# Designing a minibinder for a TetR family C-terminal domain

The surface covered by this binder was a largely hydrophobic stretch of helices, edged with charged side chains, on the C-terminal domain of a TetR family transcriptional regulator from Enterobacteriaceae. The binder, an 85-residue miniprotein, met it with two helices.

Target sequence: TREYPPASRRDSMEMRAGAPMLMDELTGELKALIDEKSALIAGWVKSGKLAPIDPQHLIFMIWASTQHYADFAPQVEAVTGATLRDEIFFNQTVENVRRVIIEGIRPR

Starting binder: EEEEEGEEEDDEEEEALLRAKRRKAAFRLPLNIFKGILREIQEADKKKGKKDSKKKKKKKKEEEEELEELVKAMEAMAEGLAAPV

Backbone model:
């Protein structure tokens, strides 16, 4: 978060600020990034290092698991008594989520 | 003289701190998951008898950097989606 400077890094986006304009730029940047990282994952699948999986869905599953803990932190805390700020809970979360994902994409 | 600004700045600062803590905690998780995936791939390479090399070590570092890029972009998108419209 502190690696994100304010609007000063957005000199190409400054001023036009309208919500439709901002969404178009975010969509294009997100799509390009997802395509790039999908190609990395697809290479792993093609070389047999990962089981067959749609790279976009893999990325979104990982994204959803992290967004849930942030966006629904009060619900997570109500159920578990903890949040990701608790290092024990964080490590448990990583191990459980990673295990499910790894077993699902491990080549057989 | 800041006779009228102190109260609103305290509230805004507290909210910003809470948002930063939530975002920081959340974005540690996907990076750790992606790093775990990368380790699994590297272990598969060892099982095939591939030897470590300067080229392989450089490729591993580049892949970690690409995954860090993805995580930072996800963080930025979450911040943008939460912004008022």
């Amino acid at each position: 978060t502190r690696e994100y400077p304010p609007a000063s890094r957005r000199d190409s986006m400054e001023m036009r600020a309208g919500a439709p304009m901002l969404m178009d730029e975010l969509t294009g940047e997100l799509k390009a990034l997802i395509d790039e990282k999908s190609a990395l994952i697809a290479g792993w699948v093609k070389s047999g290092k990962l089981a067959p999986i749609d790279p976009q869905h893999l990325i979104f599953m990982i994204w959803a698991s992290t967004q849930h803990y942030a966006d629904f932190a009060p619900q997570v805390e109500a159920v578990t008594g903890a949040t990701l700020r608790d290092e024990i809970f964080f490590n448990q979360t990583v191990e459980n989520v990673r295990r499910v994902i790894i077993e699902g994409i491990r080549p057989r | 003289e800041e006779e009228e600004e102190g109260e609103e700045e305290d509230d805004e600062e507290e909210e910003a701190l809470l948002r930063a803590k939530r975002r920081k905690a959340a974005f540690r998780l996907p990076l750790n998951i992606f790093k775990g995936i990368l380790r699994e791939i590297q272990e598969a390479d060892k099982k095939k008898g591939k030897k470590d090399s300067k080229k392989k070590k450089k490729k591993k570092k580049e892949e970690e950097e690409e995954l860090e890029e993805l995580v930072k972009a996800m963080e930025a998108m979450a911040e943008g989606l939460a912004a008022p419209v």

All structures and outcomes here came from prediction, and none from laboratory measurement. Each variant was compared with the parent sequence, meaning the best design up to that point. Substitutions always refer to the binder.

## The first helix and its surroundings

The first variant, I41V, was predicted to bind better and became the parent sequence. Valine kept isoleucine's contacts with target W44, K49 and L50, while binder I33, F34 and I37 gained contacts with target I101, I59 and W44, respectively. Trimming one carbon may have let the helix settle closer.

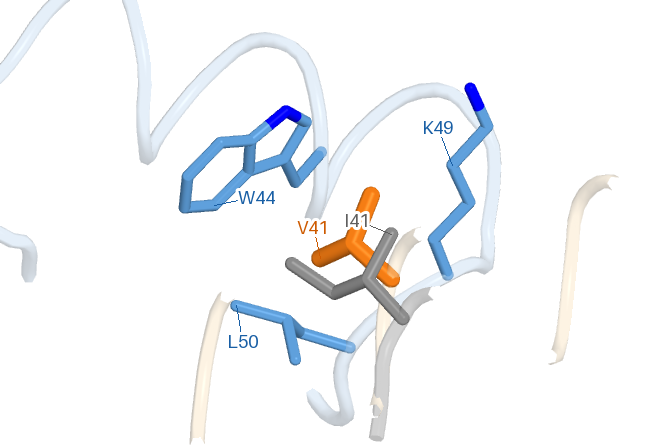
I41V beside target W44, K49 and L50, with the old side chain in gray, the new one in orange and target residues in blue. The close-ups each come from a single predicted structure, whose polar contacts are dashed; only those that persist from model to model count as bonds in the text.

Combining R23Y, G36E and E40D left the modelled interaction about the same, and the parent sequence stayed. Tyrosine replaced a salt bridge to target D71 with a hydrogen bond, and the new glutamate lay against target R98. The shorter aspartate lost the salt bridge to target R106. Gains and losses may have cancelled.

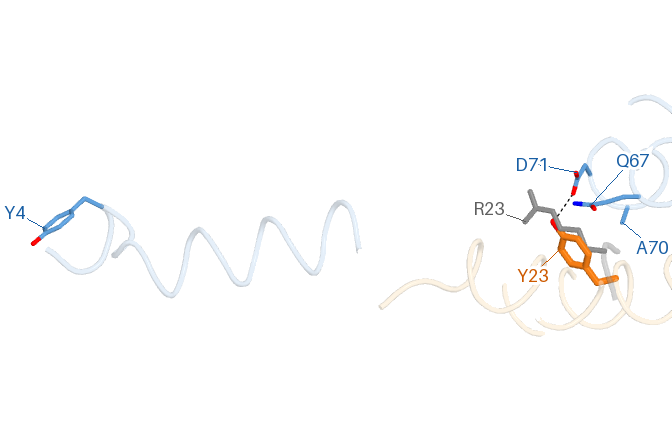
R23Y with target Y4, Q67, A70 and D71.

E12K also made no appreciable predicted difference and was dropped. Neither side chain held a steady contact with the target, which probably explains why reversing the charge mattered so little.

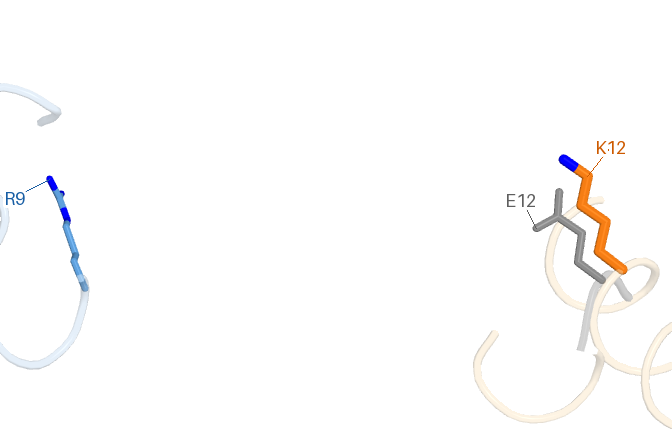
E12K with target R9.

I37W was predicted to bind far worse and was rejected. Isoleucine had nestled among target W44, L50, I102 and I105. The tryptophan variant could not be placed reliably, so its contacts are unknown, but its large rings plausibly overfilled this pocket.

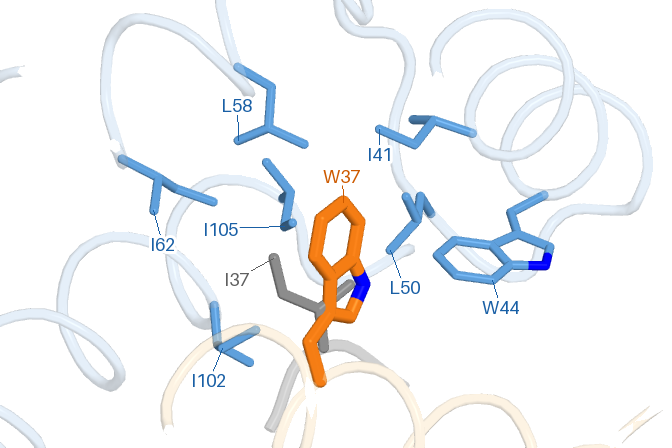
I37W among target I41, W44, L50, L58, I62, I102 and I105.

With F34T, the modelled interaction got weaker, so phenylalanine stayed. Its ring had covered target I59 and I62, whereas the small, polar threonine found no lasting partner. Binder I33 and I37 also lost contacts, suggesting that the ring helped seat its neighbors.

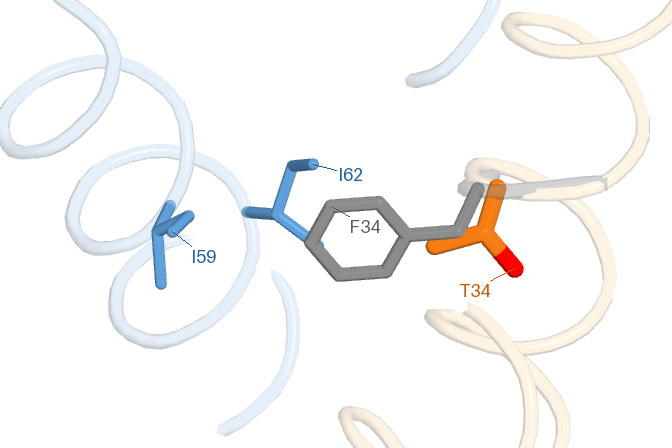
F34T with target I59 and I62.

## Contacts along both helices

P30A and E66A together were computed to be favorable and were carried forward. Alanine 30 touched target T66 as proline had, and binder A25 and A26 gained contacts with target L84 and Q67. On the second helix, alanine 66 gave up a salt bridge to target K37 but removed a negative charge near target E36. Relief of either helix strain or repulsion could have helped.

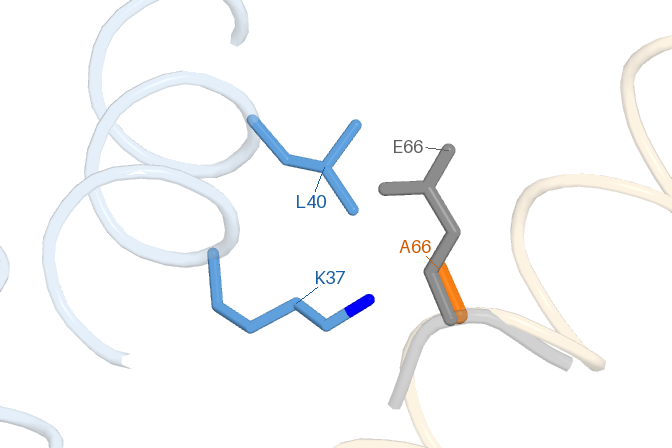
E66A with target K37 and L40.

The modelled interface improved with A25E, L29V and M77Y, giving a new parent sequence. Glutamate 25 added target R85 to its contact with L84. Valine 29 stayed against target T66, L84, F90 and V94 but let go of Y69 and T93. Tyrosine 77 kept target L30 and W63 and reached M23 and L26. That broader hydrophobic coverage is a plausible contributor, though no substitution was tested alone.

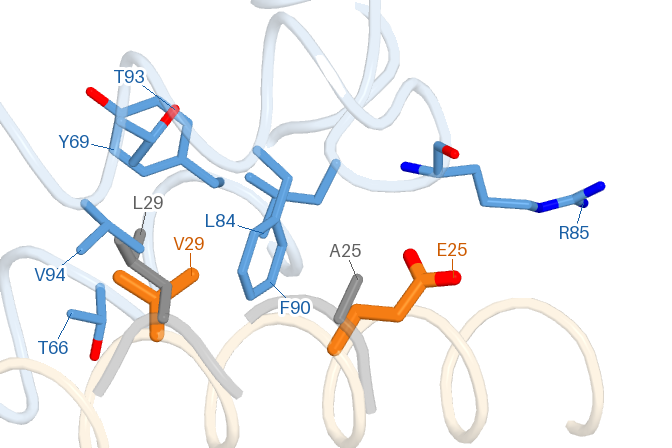
L29V and A25E with target T66, Y69, L84, R85, F90, T93 and V94.

Pairing R28I with E63F made the modelled interaction much weaker, and both were discarded. Arginine had rested on target F90, and glutamate had hydrogen-bonded to target W44. Phenylalanine cannot make that bond, but with no trustworthy bound structure for this variant, the cause remained uncertain.

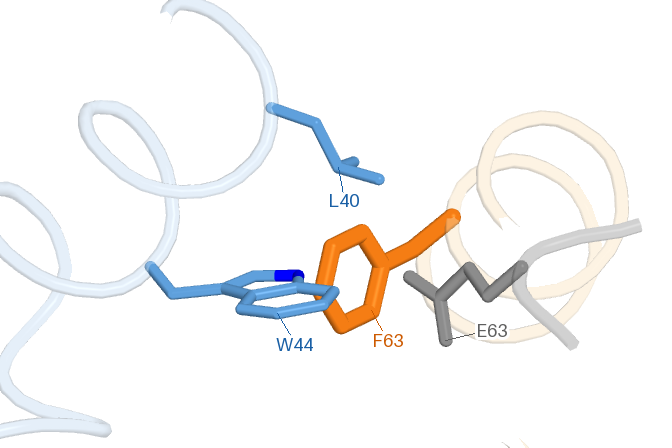
E63F with target L40 and W44, the variant laid onto the earlier design's pose.

F27V, V41L and Y77H were strongly unfavorable in the prediction and were not kept. Valine 27 lost phenylalanine's contact with target W63 and only grazed Q67. Histidine 77 retained target W63 but lost M23, L26 and L30. Leucine 41 kept valine's partners, although binder I37 lost target L50 and L58. Shrinking two aromatic side chains probably cost coverage, and leucine may have shifted the helix.

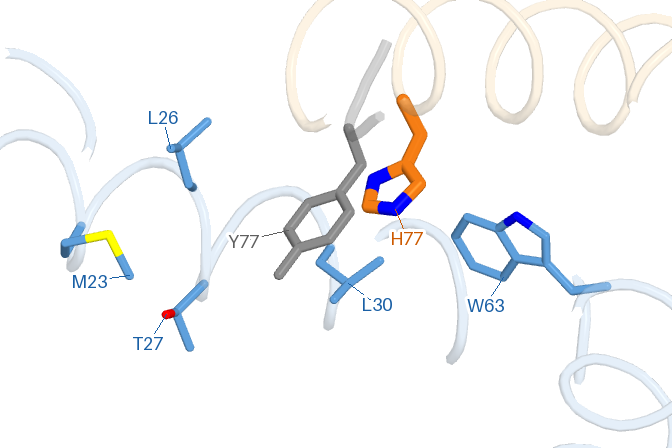
Y77H with target M23, L26, T27, L30 and W63.

E25L with M74I was predicted to bind about as well as the parent sequence, which was retained. Leucine still met target L84 and R85, and isoleucine still met target W63. A negative charge at binder position 25 thus appeared dispensable.

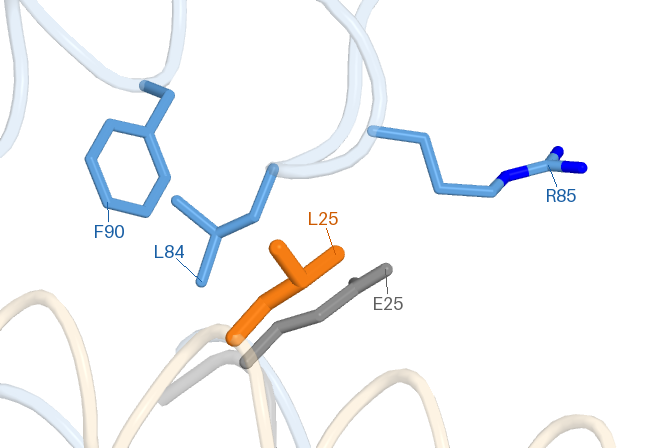
E25L with target L84, R85 and F90.

## Around target T66 and Q67

The modelled interface deteriorated sharply with A30P and R39E, and the pair was rejected. Glutamate turned a potential repulsion with target R98 into a salt bridge, normally a welcome trade. Proline still touched target T66, but binder E25 and A26 lost target L84 and Q67, hinting at a disturbed helix.

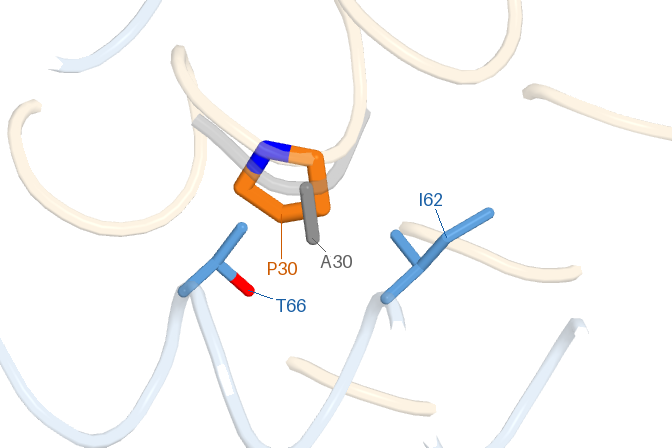
A30P with target I62 and T66.

E25G and A30V were computed to be roughly neutral and were set aside. Glycine lost target R85 and barely reached L84, while valine added target I62 to the T66 contact. There appeared to be room for a slightly larger side chain at binder position 30.

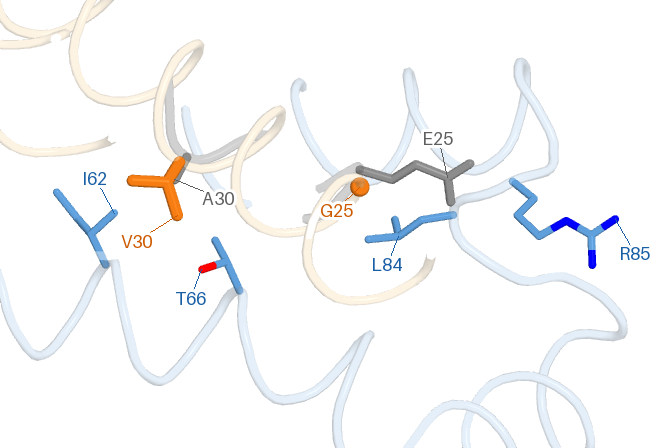
A30V and E25G with target I62, T66, L84 and R85.

Predicted binding hardly moved with A26Q and E69D, so neither was adopted. Glutamine reached target T66 and A70 as well as Q67, but binder F27 and A30 lost Q67 and T66, respectively. The shorter aspartate also gave up the salt bridge to target K37, so the new contacts came with losses.

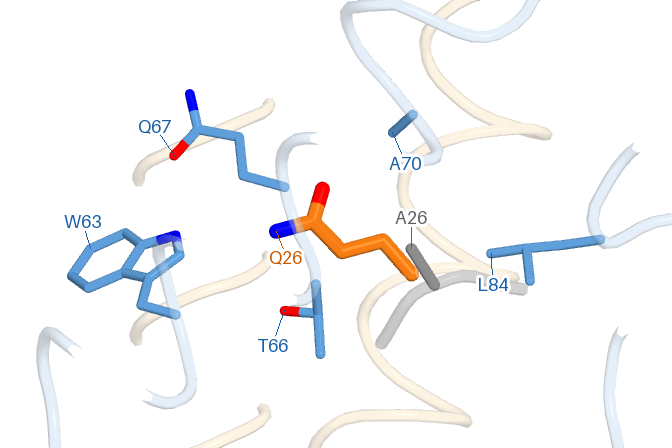
A26Q with target W63, T66, Q67, A70 and L84.

## The interface's edges and center

A variant carrying E1N, A78S and P84M was predicted to bind better and became the parent sequence. Position 1 had no stable target contact before or after. Near the binder's other end, serine 78 brushed target W63 and methionine 84 settled against target M23, where neither old residue had held a contact. The added hydrophobic contact may have helped, but its share was not isolated.

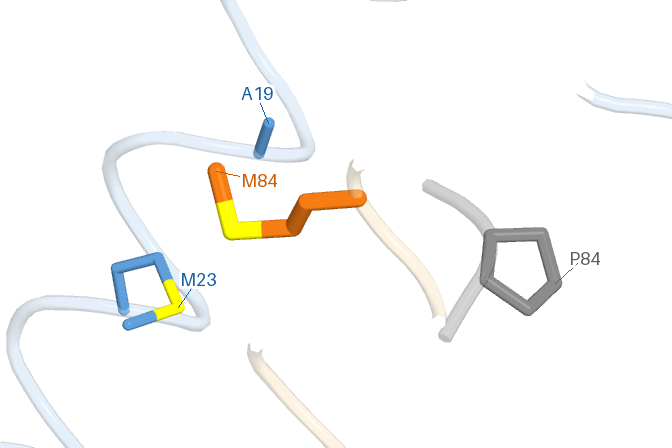
P84M with target A19 and M23, the old binder laid onto the new pose.

A30P alone made the modelled interaction far weaker, and alanine stayed. Proline kept target T66, but binder E25 lost target L84, and binder A26 and F27 lost Q67. Proline lacks the backbone hydrogen that a helix uses for bonding, so it probably distorted this stretch. That would fit the earlier gain with P30A and the loss when A30P accompanied R39E.

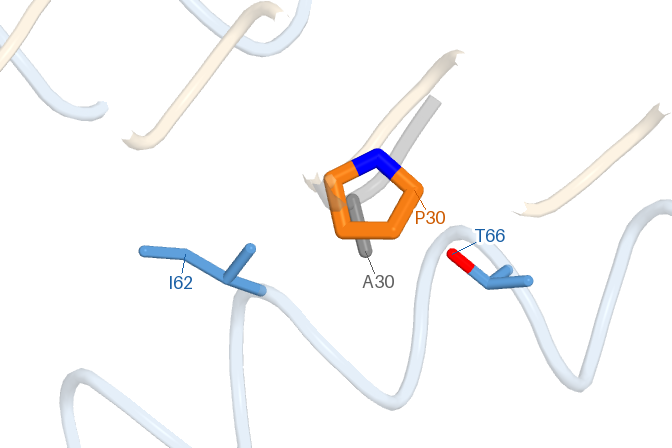
A30P beside target I62 and T66.

A44L, L67M and G80A left predicted binding essentially unchanged and were not adopted. Leucine 44 added target P107 to its K49 contact, position 67 traded a glancing touch of target W44 for one of L40, and position 80 still skimmed target M23 and L26. Meanwhile, binder I37 and E63 lost target W44, perhaps offsetting any gain.

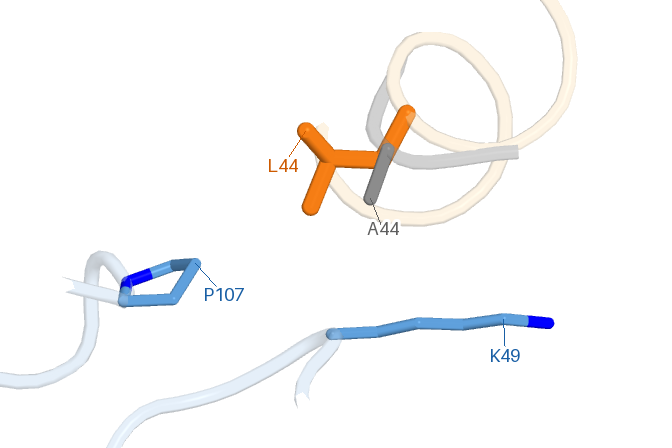
A44L with target K49 and P107.

## The complete interface

The best design carried E1N, A25E, L29V, P30A, I41V, E66A, M77Y, A78S and P84M. It was predicted to bind far better than the starting binder, with a confidently modelled interface.

Final binder: NEEEEGEEEDDEEEEALLRAKRRKEAFRVALNIFKGILREVQEADKKKGKKDSKKKKKKKKEEEEALEELVKAMEAYSEGLAAMV

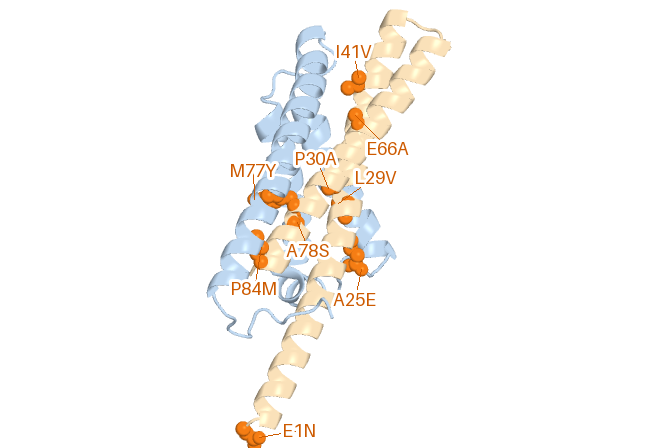
The final complex, with the target in pale blue, the binder in pale orange and side chains that differ from the start as orange spheres.

On the binder's first helix, the predictions favored hydrophobic side chains sized to their sites: I37 and the compact V41 near target W44 and L50, and an aromatic F34 over target I59 and I62. Binder V29 and I33 continued this strip across target F90, V94 and V97, and F27 covered W63. Position 30 suited a small residue such as alanine.

On the second helix, the favored designs placed Y77 across target M23, L26, L30 and W63, and M84 against M23. They also kept binder E63 bonded to target W44 and had a neutral A66 near target E36 and K37. These preferences were less certain because they came from combined substitutions.

The clearest things to avoid, according to the predictions, were proline at binder position 30, a bulky tryptophan at 37 and a small polar residue at 34. Positions 12 and 25 looked permissive, and an added salt bridge did not make up for proline in the contacting helix.